# Antibody Fv mutations against an AbrB family transcriptional regulator

Target, an AbrB family transcriptional regulator: MEKDSPRALAPTSTTFLDTRFRNRVVIFPDGSMLYVSKGEAVAQTASHVEYLDAHPDFKRLEDRA

Starting Fv, with heavy and light chains each numbered sequentially: VH: EVQLVQSGAEVKKPGESLKISCKGSGYTFTNGPIGWVRQMPGKGLEWMGIIDPRNSDTRYSPSFQGQVTISADKSITTAYLQWSSLKASDTAMYYCARFIKLPGGGLVMLWGQGTLVTVSS VL: DIVMTQTPLSSPVTLGQPASISCRSSQSLDDSYGNVALSWLQQRPGQPPRLLIYEVSRRYSGVPDRFSGSGAGTDFTLKISRVEAEDVGVYYCMQISEGPVTFGGGTKVEIK

A model of the two together, with the target as the first chain:
Amino acid sequence: MEKDSPRALAPTSTTFLDTRFRNRVVIFPDGSMLYVSKGEAVAQTASHVEYLDAHPDFKRLEDRA
Amino acid sequence: EVQLVQSGAEVKKPGESLKISCKGSGYTFTNGPIGWVRQMPGKGLEWMGIIDPRNSDTRYSPSFQGQVTISADKSITTAYLQWSSLKASDTAMYYCARFIKLPGGGLVMLWGQGTLVTVSS
Amino acid sequence: DIVMTQTPLSSPVTLGQPASISCRSSQSLDDSYGNVALSWLQQRPGQPPRLLIYEVSRRYSGVPDRFSGSGAGTDFTLKISRVEAEDVGVYYCMQISEGPVTFGGGTKVEIK
């Protein structure tokens, strides 16, 4: 299991597009979960962002107003 | 060990309000969504909706939008399903279910024992 | 919504003989890693649903090895190798790959 120490970061709200499902529940290696809603997932921790950046179904949405 | 314990059976009249509960135990209540499922007498299972107890983000199945309210109180590890005005057609068994990570990484839903709601005049 | 189509509706079996239940989803349940959030539930008479199989083929804790699951994509199967009296009940497939969660219509297993 590639698990770093917990990172107590200020909220980094990064939105990802789920290209496979619209409303799935994503399980992370540390056992935490993230709900995809209407094709979008909002990652709020560095470990979630790192996982989703590497996930072939997910694309980061970087340019939002 | 994760367990979900639901409140006891209810007998109600049409027009009355009702709030039933689903109390979780274990360390993951605030980290995973809780869902509600209806089973009408002699029928299959119907998804009603889901709540993320960390932020109270709630999603309803279209058939149940506006018909029930799903809520949670993470301070007492409890999710709720409530009606403001019951109908006879609300007579059913209601289950709560919880998304859980298992050792080895699988996503499952574990079920409460059910709450029978009977609505009759 | 993903439609889960389950067959047969009723499966009367002789004690000690196998039972096989089919479930088909209206779209693939795979993700790009090959994970498939397809589960099988057992509901004995008068009891809540109980998890038997998750991720297509993995038995949940305490589930006897006479229960097995298989499949991929859109086609899934639950098998009971030797049906016992305690296996009477209704079996549901359930997908949690895509919200809302959806269930098959159920298969009643009964002793004939």

All structures and binding outcomes here were predicted by a model, not measured.

## Candidate 1

Heavy Ile100Trp, heavy Lys101Tyr and light Ser97Leu were combined. The isoleucine had no stable contact, the lysine lay against target Ile27, and the serine against target Phe21. The candidate ranked far lower, leaving the starting Fv as the working design. No reliable complex emerged to explain why.

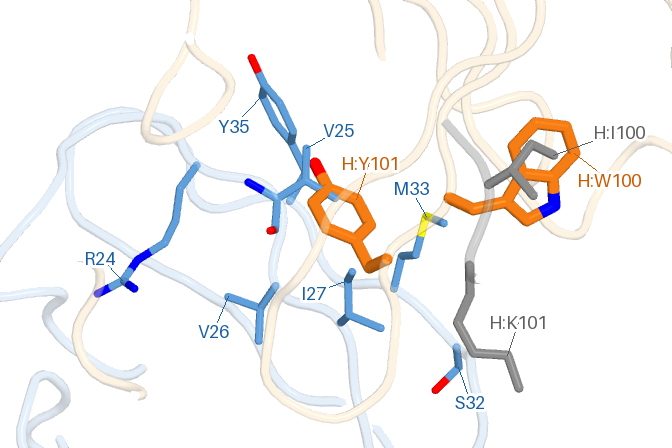
Heavy Lys101Tyr and Ile100Trp overlaid on the earlier pose near target Val25 and Ile27, with old side chains gray, new ones orange and target residues blue. Dashes in these pictures mark polar contacts in a single prediction; a bond that most other predictions lack is treated as absent in the text.

## Candidate 2

Heavy Gly105Tyr changed a residue without lasting contacts, and light Asp31Pro removed a negative charge near target Asp57. Predicted affinity was essentially unchanged, and neither was kept. The tyrosine reached target Pro29, but light Tyr33 lost its hydrogen bond to target Ala54, possibly offsetting any gain.

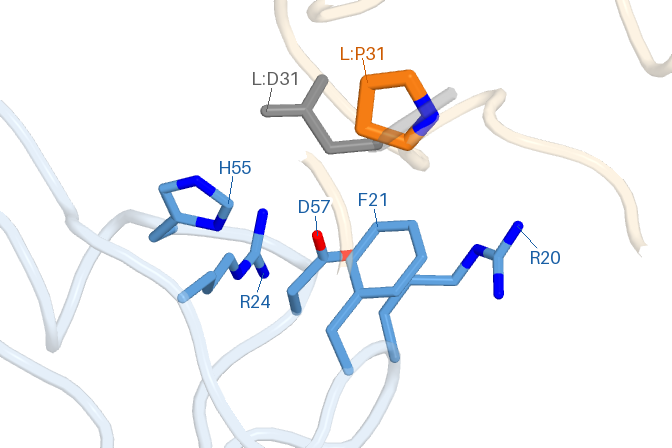
Light Asp31Pro near target Arg20, Phe21, Arg24 and Asp57.

## Candidate 3

Heavy Asn31Ile replaced a residue with no persistent contact, and light Gly99Leu one whose backbone hydrogen-bonded to that of target Asn23. Predicted affinity rose sharply, and this became the working design. The leucine kept that bond and settled against target Asn23, Arg24, Val25 and Tyr35, whereas the isoleucine only grazed target Gly31. Covering this partly hydrophobic patch with leucine probably helped, although neither mutation was isolated.

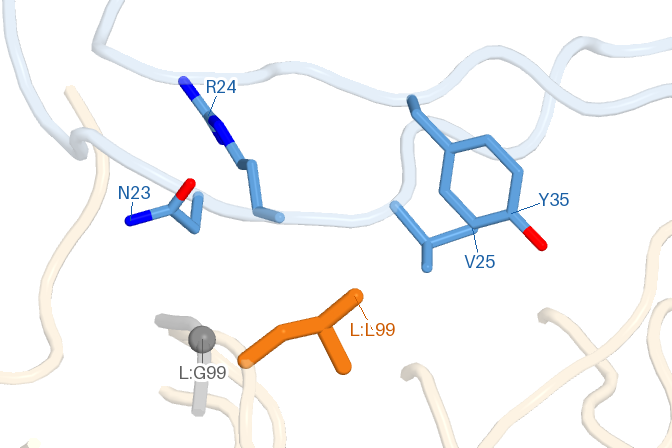
Light Gly99Leu with target Asn23, Arg24, Val25 and Tyr35.

## Candidate 4

Heavy Lys101Arg, heavy Gly106Ala and light Ser97Ala followed. The lysine had rested on target Ile27, hydrogen-bonding to its backbone and to target Tyr51. The glycine had no regular partner, and the serine touched target Phe21. The candidate was predicted to bind more tightly and became the working design.

Arginine preserved both bonds and extended across target Phe28 and Pro29, while heavy Arg54 gained a bond to the target Asp30 backbone. The alanines added no contacts, and light Leu99 lost some packing. Arginine's broad guanidinium group may have contributed by covering more surface.

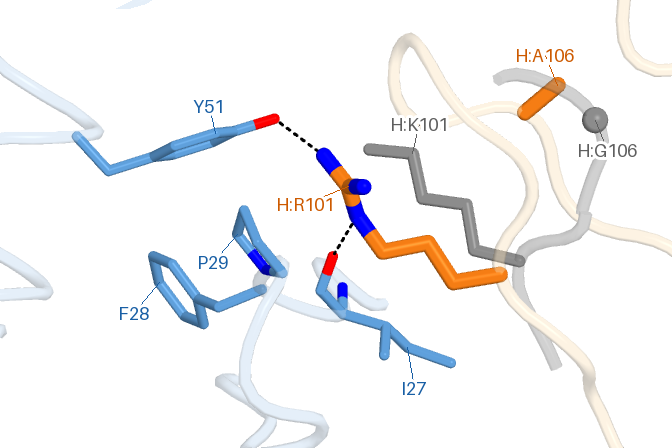
Heavy Lys101Arg and Gly106Ala with target Ile27, Phe28, Pro29 and Tyr51.

## Candidate 5

Heavy Ile51Phe and Asp52Leu altered residues that respectively brushed target Tyr35 and lay against target Met33. Light Glu98Leu replaced a residue lining target Phe21 to Asn23 and hydrogen-bonding to that loop's backbone. The set was predicted to weaken binding greatly and was discarded. The model could not place it reliably, though leucine's inability to form side-chain hydrogen bonds may have mattered.

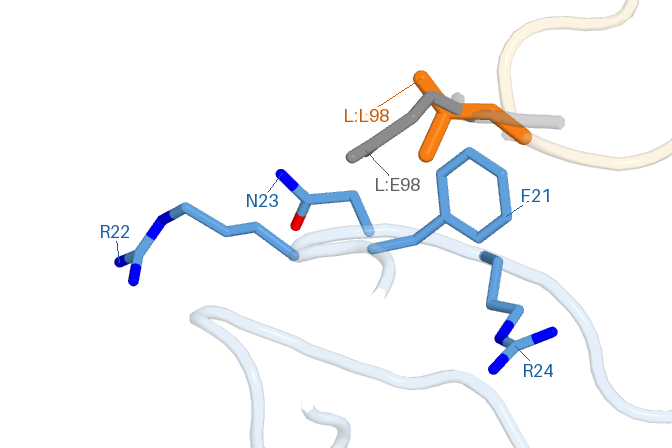
Light Glu98Leu with target Phe21, Arg22 and Asn23.

## Candidate 6

Heavy Ile50Tyr accompanied light Ser32Gly. The isoleucine had contacted target Tyr35, while the serine touched target Pro56 and hydrogen-bonded to target Arg20 and Asp57. Predicted affinity fell steeply, and both were dropped. The tyrosine hydrogen-bonded to target Tyr35, but glycine barely engaged the serine's partners. Lost polar contacts or added bulk could have been responsible.

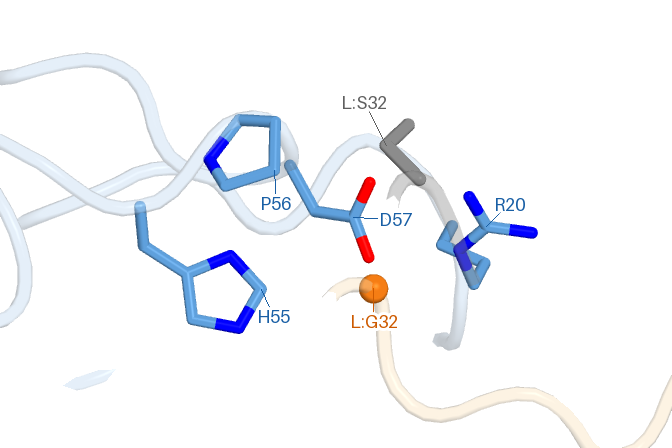
Light Ser32Gly with target Arg20, Pro56 and Asp57.

## Candidate 7

Light Ser28Thr and Tyr33Ser replaced a serine skimming target Phe21 and a ring resting on target His55 and Pro56. The candidate ranked about level and was not adopted. The threonine hydrogen-bonded to target Arg20, which also formed a salt bridge with light Asp30. Losses, including the ring's packing, apparently balanced these gains.

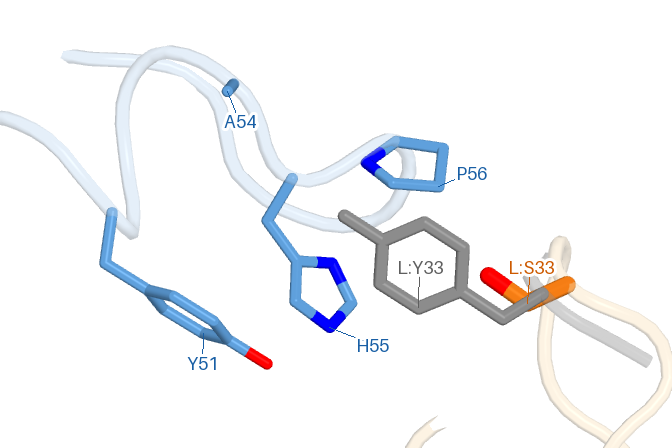
Light Tyr33Ser with target His55 and Pro56.

## Candidate 8

Heavy Arg101Ser shortened the residue spanning target Ile27 to Pro29 and bonding to target Tyr51, while light Leu99Phe enlarged the one against target Val25 and Tyr35. By the model, this candidate was far less likely to bind, so the working design stood. Phenylalanine retained the leucine's contacts, but serine touched only target Ile27 and made neither of arginine's hydrogen bonds. Its short reach was a plausible cause, though a poorly fitting ring was not excluded.

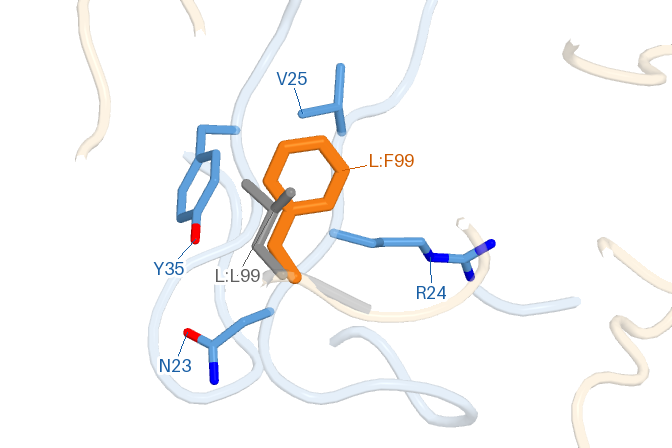
Light Leu99Phe with target Asn23, Val25 and Tyr35.

## Candidate 9

Heavy Ile50Pro, Arg54Lys and Phe99His changed residues touching target Tyr35, Ser32 and Ile27, respectively. The arginine also bonded to the target Asp30 backbone. Predicted affinity held roughly steady, and none was retained. Proline still met target Tyr35, while the other two contacts faded, suggesting that they were dispensable or offset by renewed packing from light Leu99.

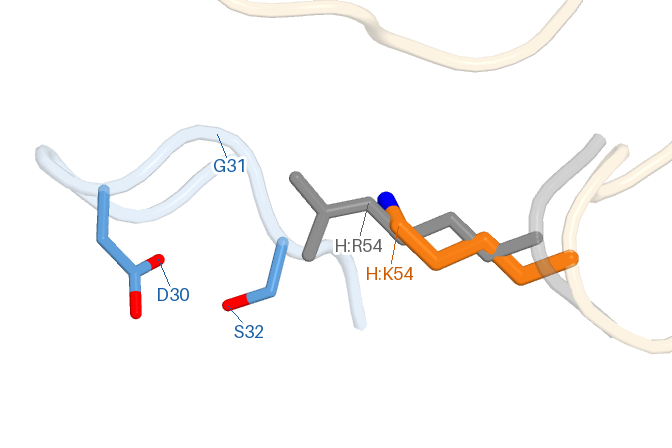
Heavy Arg54Lys with target Asp30, Gly31 and Ser32.

## Candidate 10

Heavy Arg101Lys and light Leu99Gly restored two starting residues. The arginine had covered target Ile27 to Pro29, and the leucine target Val25 and Tyr35. The reversion ranked far lower and was set aside. Both positions kept their hydrogen bonds, so the penalty probably reflected lost packing, which shrank with lysine and vanished with glycine.

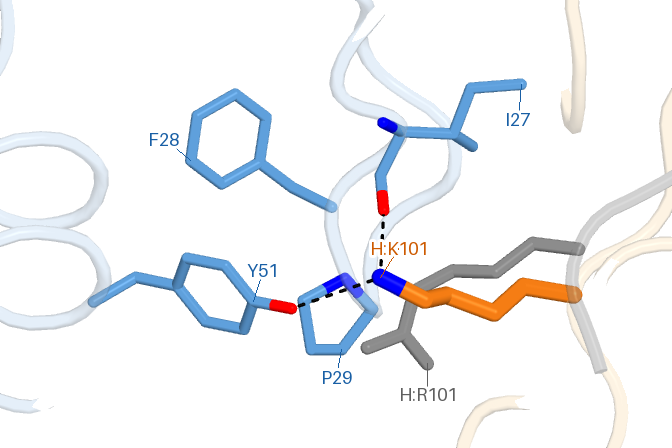
Heavy Arg101Lys with target Ile27, Phe28, Pro29 and Tyr51.

## Candidate 11

Heavy Gly32Val and Asp52Leu replaced a glycine just reaching target Gly31 and an aspartate against target Met33. The pair was predicted to bind more weakly and was not kept. Both contacts persisted, and although heavy Arg54 lost its bond to target Asp30, the contacts offered no clear explanation.

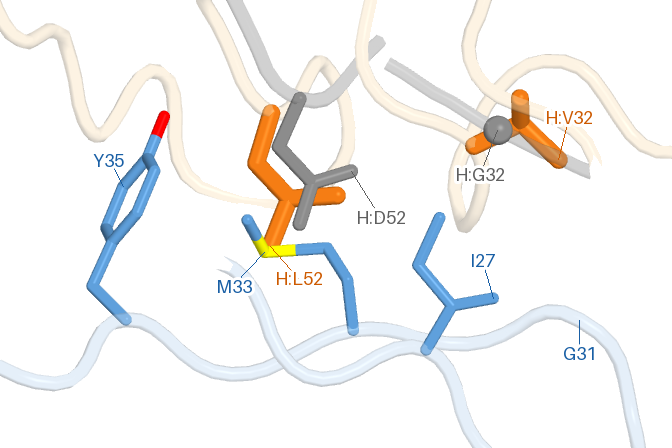
Heavy Asp52Leu and Gly32Val with target Gly31, Met33 and Tyr35.

## Candidate 12

Heavy Ile50Val, Asp52Tyr and Asp57Tyr came next. Heavy Ile50 and Asp57 had contacted target Tyr35, the latter also through a backbone hydrogen bond, while heavy Asp52 touched target Met33. Predicted affinity fell sharply, leaving the working design unchanged. No dependable pose was found; two new rings may have crowded the target strand.

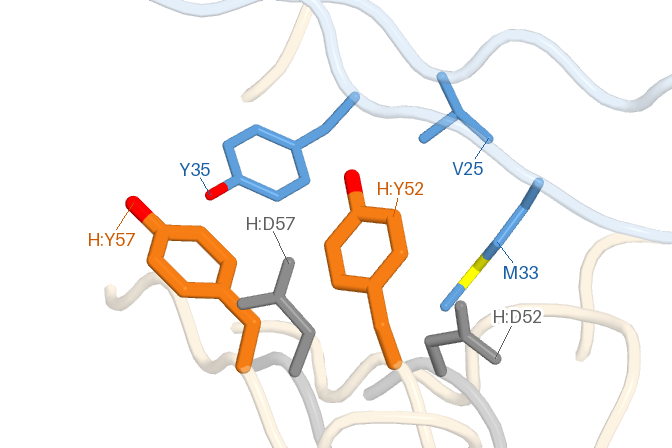
Heavy Asp52Tyr and Asp57Tyr with target Val25, Met33 and Tyr35.

## Candidate 13

Heavy Arg101Lys, at the contact with target Ile27 to Pro29, was paired with light Tyr33Leu, at target His55 and Pro56. The ranking hardly moved, and neither was carried forward. Leucine preserved the tyrosine's packing, and lysine kept both hydrogen bonds despite losing target Phe28 and Pro29. This suggested that candidate 10 had suffered mainly from losing light Leu99.

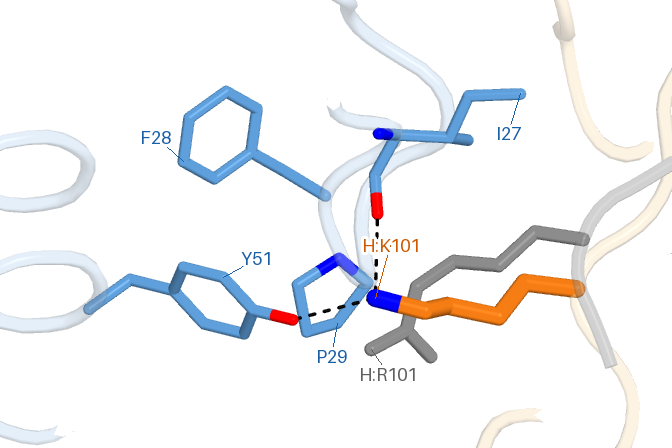
Heavy Arg101Lys beside target Ile27, Phe28, Pro29 and Tyr51.

## Candidate 14

Heavy Pro33Arg and Ile50Met replaced a proline seated on target Ile27 and Met33 and an isoleucine on target Tyr35. The model judged binding much less likely, and both were rejected. No trustworthy complex was obtained, but a long, charged arginine plausibly suited the proline's hydrophobic site poorly.

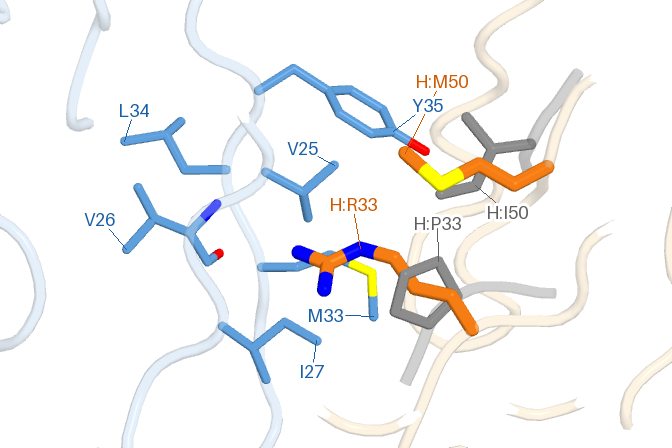
Heavy Pro33Arg and Ile50Met overlaid on the earlier pose near target Ile27, Met33 and Tyr35.

## Candidate 15

Heavy Ile31Glu was combined with light Tyr33Leu. The isoleucine had scarcely reached target Gly31, and the tyrosine lay on target His55 and Pro56. Together they were predicted to strengthen binding and entered the working design. Glutamate sat against target Gly31, leucine maintained the tyrosine's contacts, and light Leu99 regained packing with target Asn23. Candidate 13 hinted that glutamate mattered more, but did not isolate the leucine's effect.

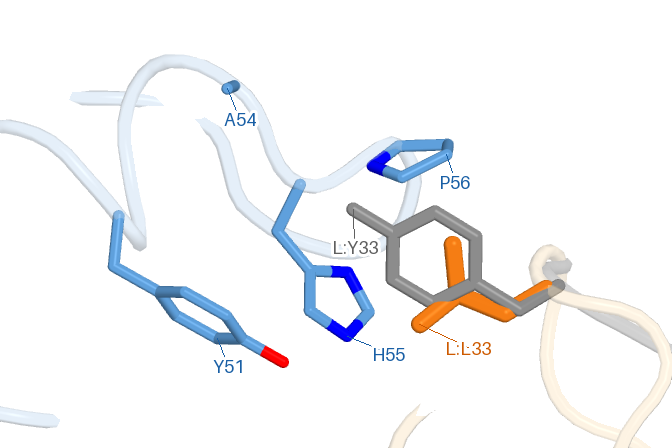
Light Tyr33Leu with target His55 and Pro56.

## Candidate 16

Heavy Glu31Asp and Asp57Ile altered residues contacting target Gly31 and Tyr35, respectively. Predicted binding was comparable, and the working design stayed. Both contacts survived, including the backbone hydrogen bond to target Tyr35, which probably explained the tolerance.

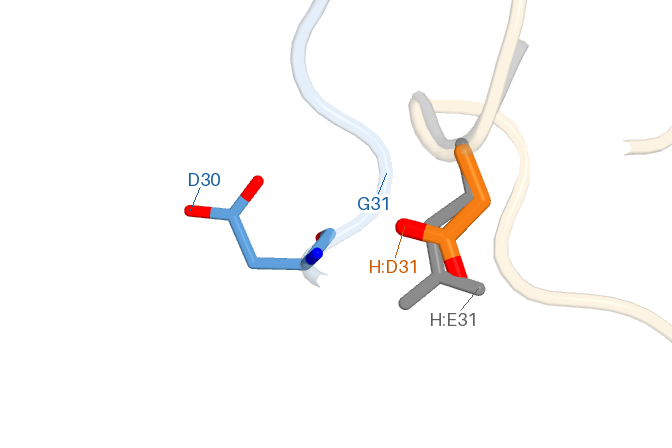
Heavy Glu31Asp with target Asp30 and Gly31.

## Candidate 17

Heavy Asp57Leu and Leu107Phe changed residues on target Tyr35 and Ile27, respectively, and light Leu99His one against target Asn23, Arg24 and Tyr35. The candidate was predicted to bind far more weakly and was dropped. Phenylalanine still met target Ile27, but histidine lay against target Val25 alone, and heavy positions 52 and 57 lost their backbone bonds to target Tyr35. A looser hold on that tyrosine was the likely cause.

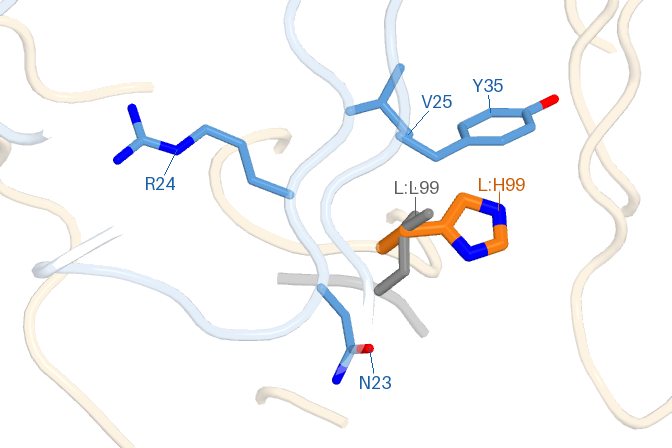
Light Leu99His with target Asn23, Arg24, Val25 and Tyr35.

## Candidate 18

Heavy Arg101Tyr replaced the residue covering target Ile27 to Pro29 and bonding to target Tyr51, and light Ala97Trp the one on target Phe21. The pair ranked lower and was not retained. Tryptophan added contacts with target Arg24 and Val25, but tyrosine missed the bond to target Tyr51, and heavy Glu31 and Gly32 lost their hold on target Gly31. The bulky rings may have shifted the interface.

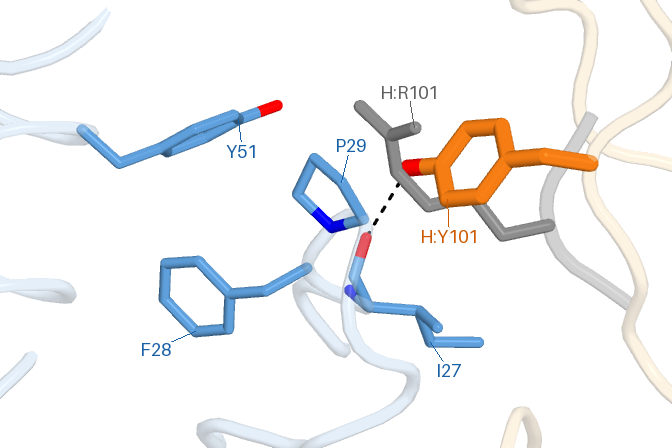
Heavy Arg101Tyr with target Ile27, Phe28, Pro29 and Tyr51.

## Final design and target preferences

Candidate 15 was the best overall, ranking far above the start with a confidently predicted interface. It carried heavy Asn31Glu, Lys101Arg and Gly106Ala, and light Tyr33Leu, Ser97Ala and Gly99Leu.

Final sequence: VH: EVQLVQSGAEVKKPGESLKISCKGSGYTFTEGPIGWVRQMPGKGLEWMGIIDPRNSDTRYSPSFQGQVTISADKSITTAYLQWSSLKASDTAMYYCARFIRLPGGALVMLWGQGTLVTVSS VL: DIVMTQTPLSSPVTLGQPASISCRSSQSLDDSLGNVALSWLQQRPGQPPRLLIYEVSRRYSGVPDRFSGSGAGTDFTLKISRVEAEDVGVYYCMQIAELPVTFGGGTKVEIK

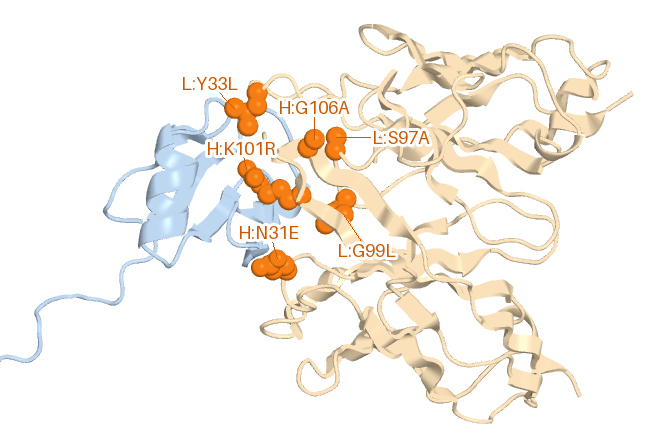
The final complex, with the target pale blue, the binder pale orange and side chains differing from the start as orange spheres.

The predictions favored hydrophobic packing alongside hydrogen bonds to the target's backbone, although mutations always came in groups, so individual preferences were inferred. The clearest were leucine at light 99, against target Asn23 and Tyr35, and a long, basic side chain at heavy 101, reaching target Ile27 and Tyr51. The best design also placed an acidic residue at heavy 31 and preserved the hydrogen bonding of light Ser32 and Glu98, along with heavy Pro33 and Asp52 on target Met33. Either leucine or tyrosine at light 33 covered target His55 and Pro56.

The predictions disfavored combinations that put glycine, histidine or phenylalanine at light 99, put serine or tyrosine at heavy 101, enlarged heavy 33 or 52, or removed the polar side chain at light 32 or 98.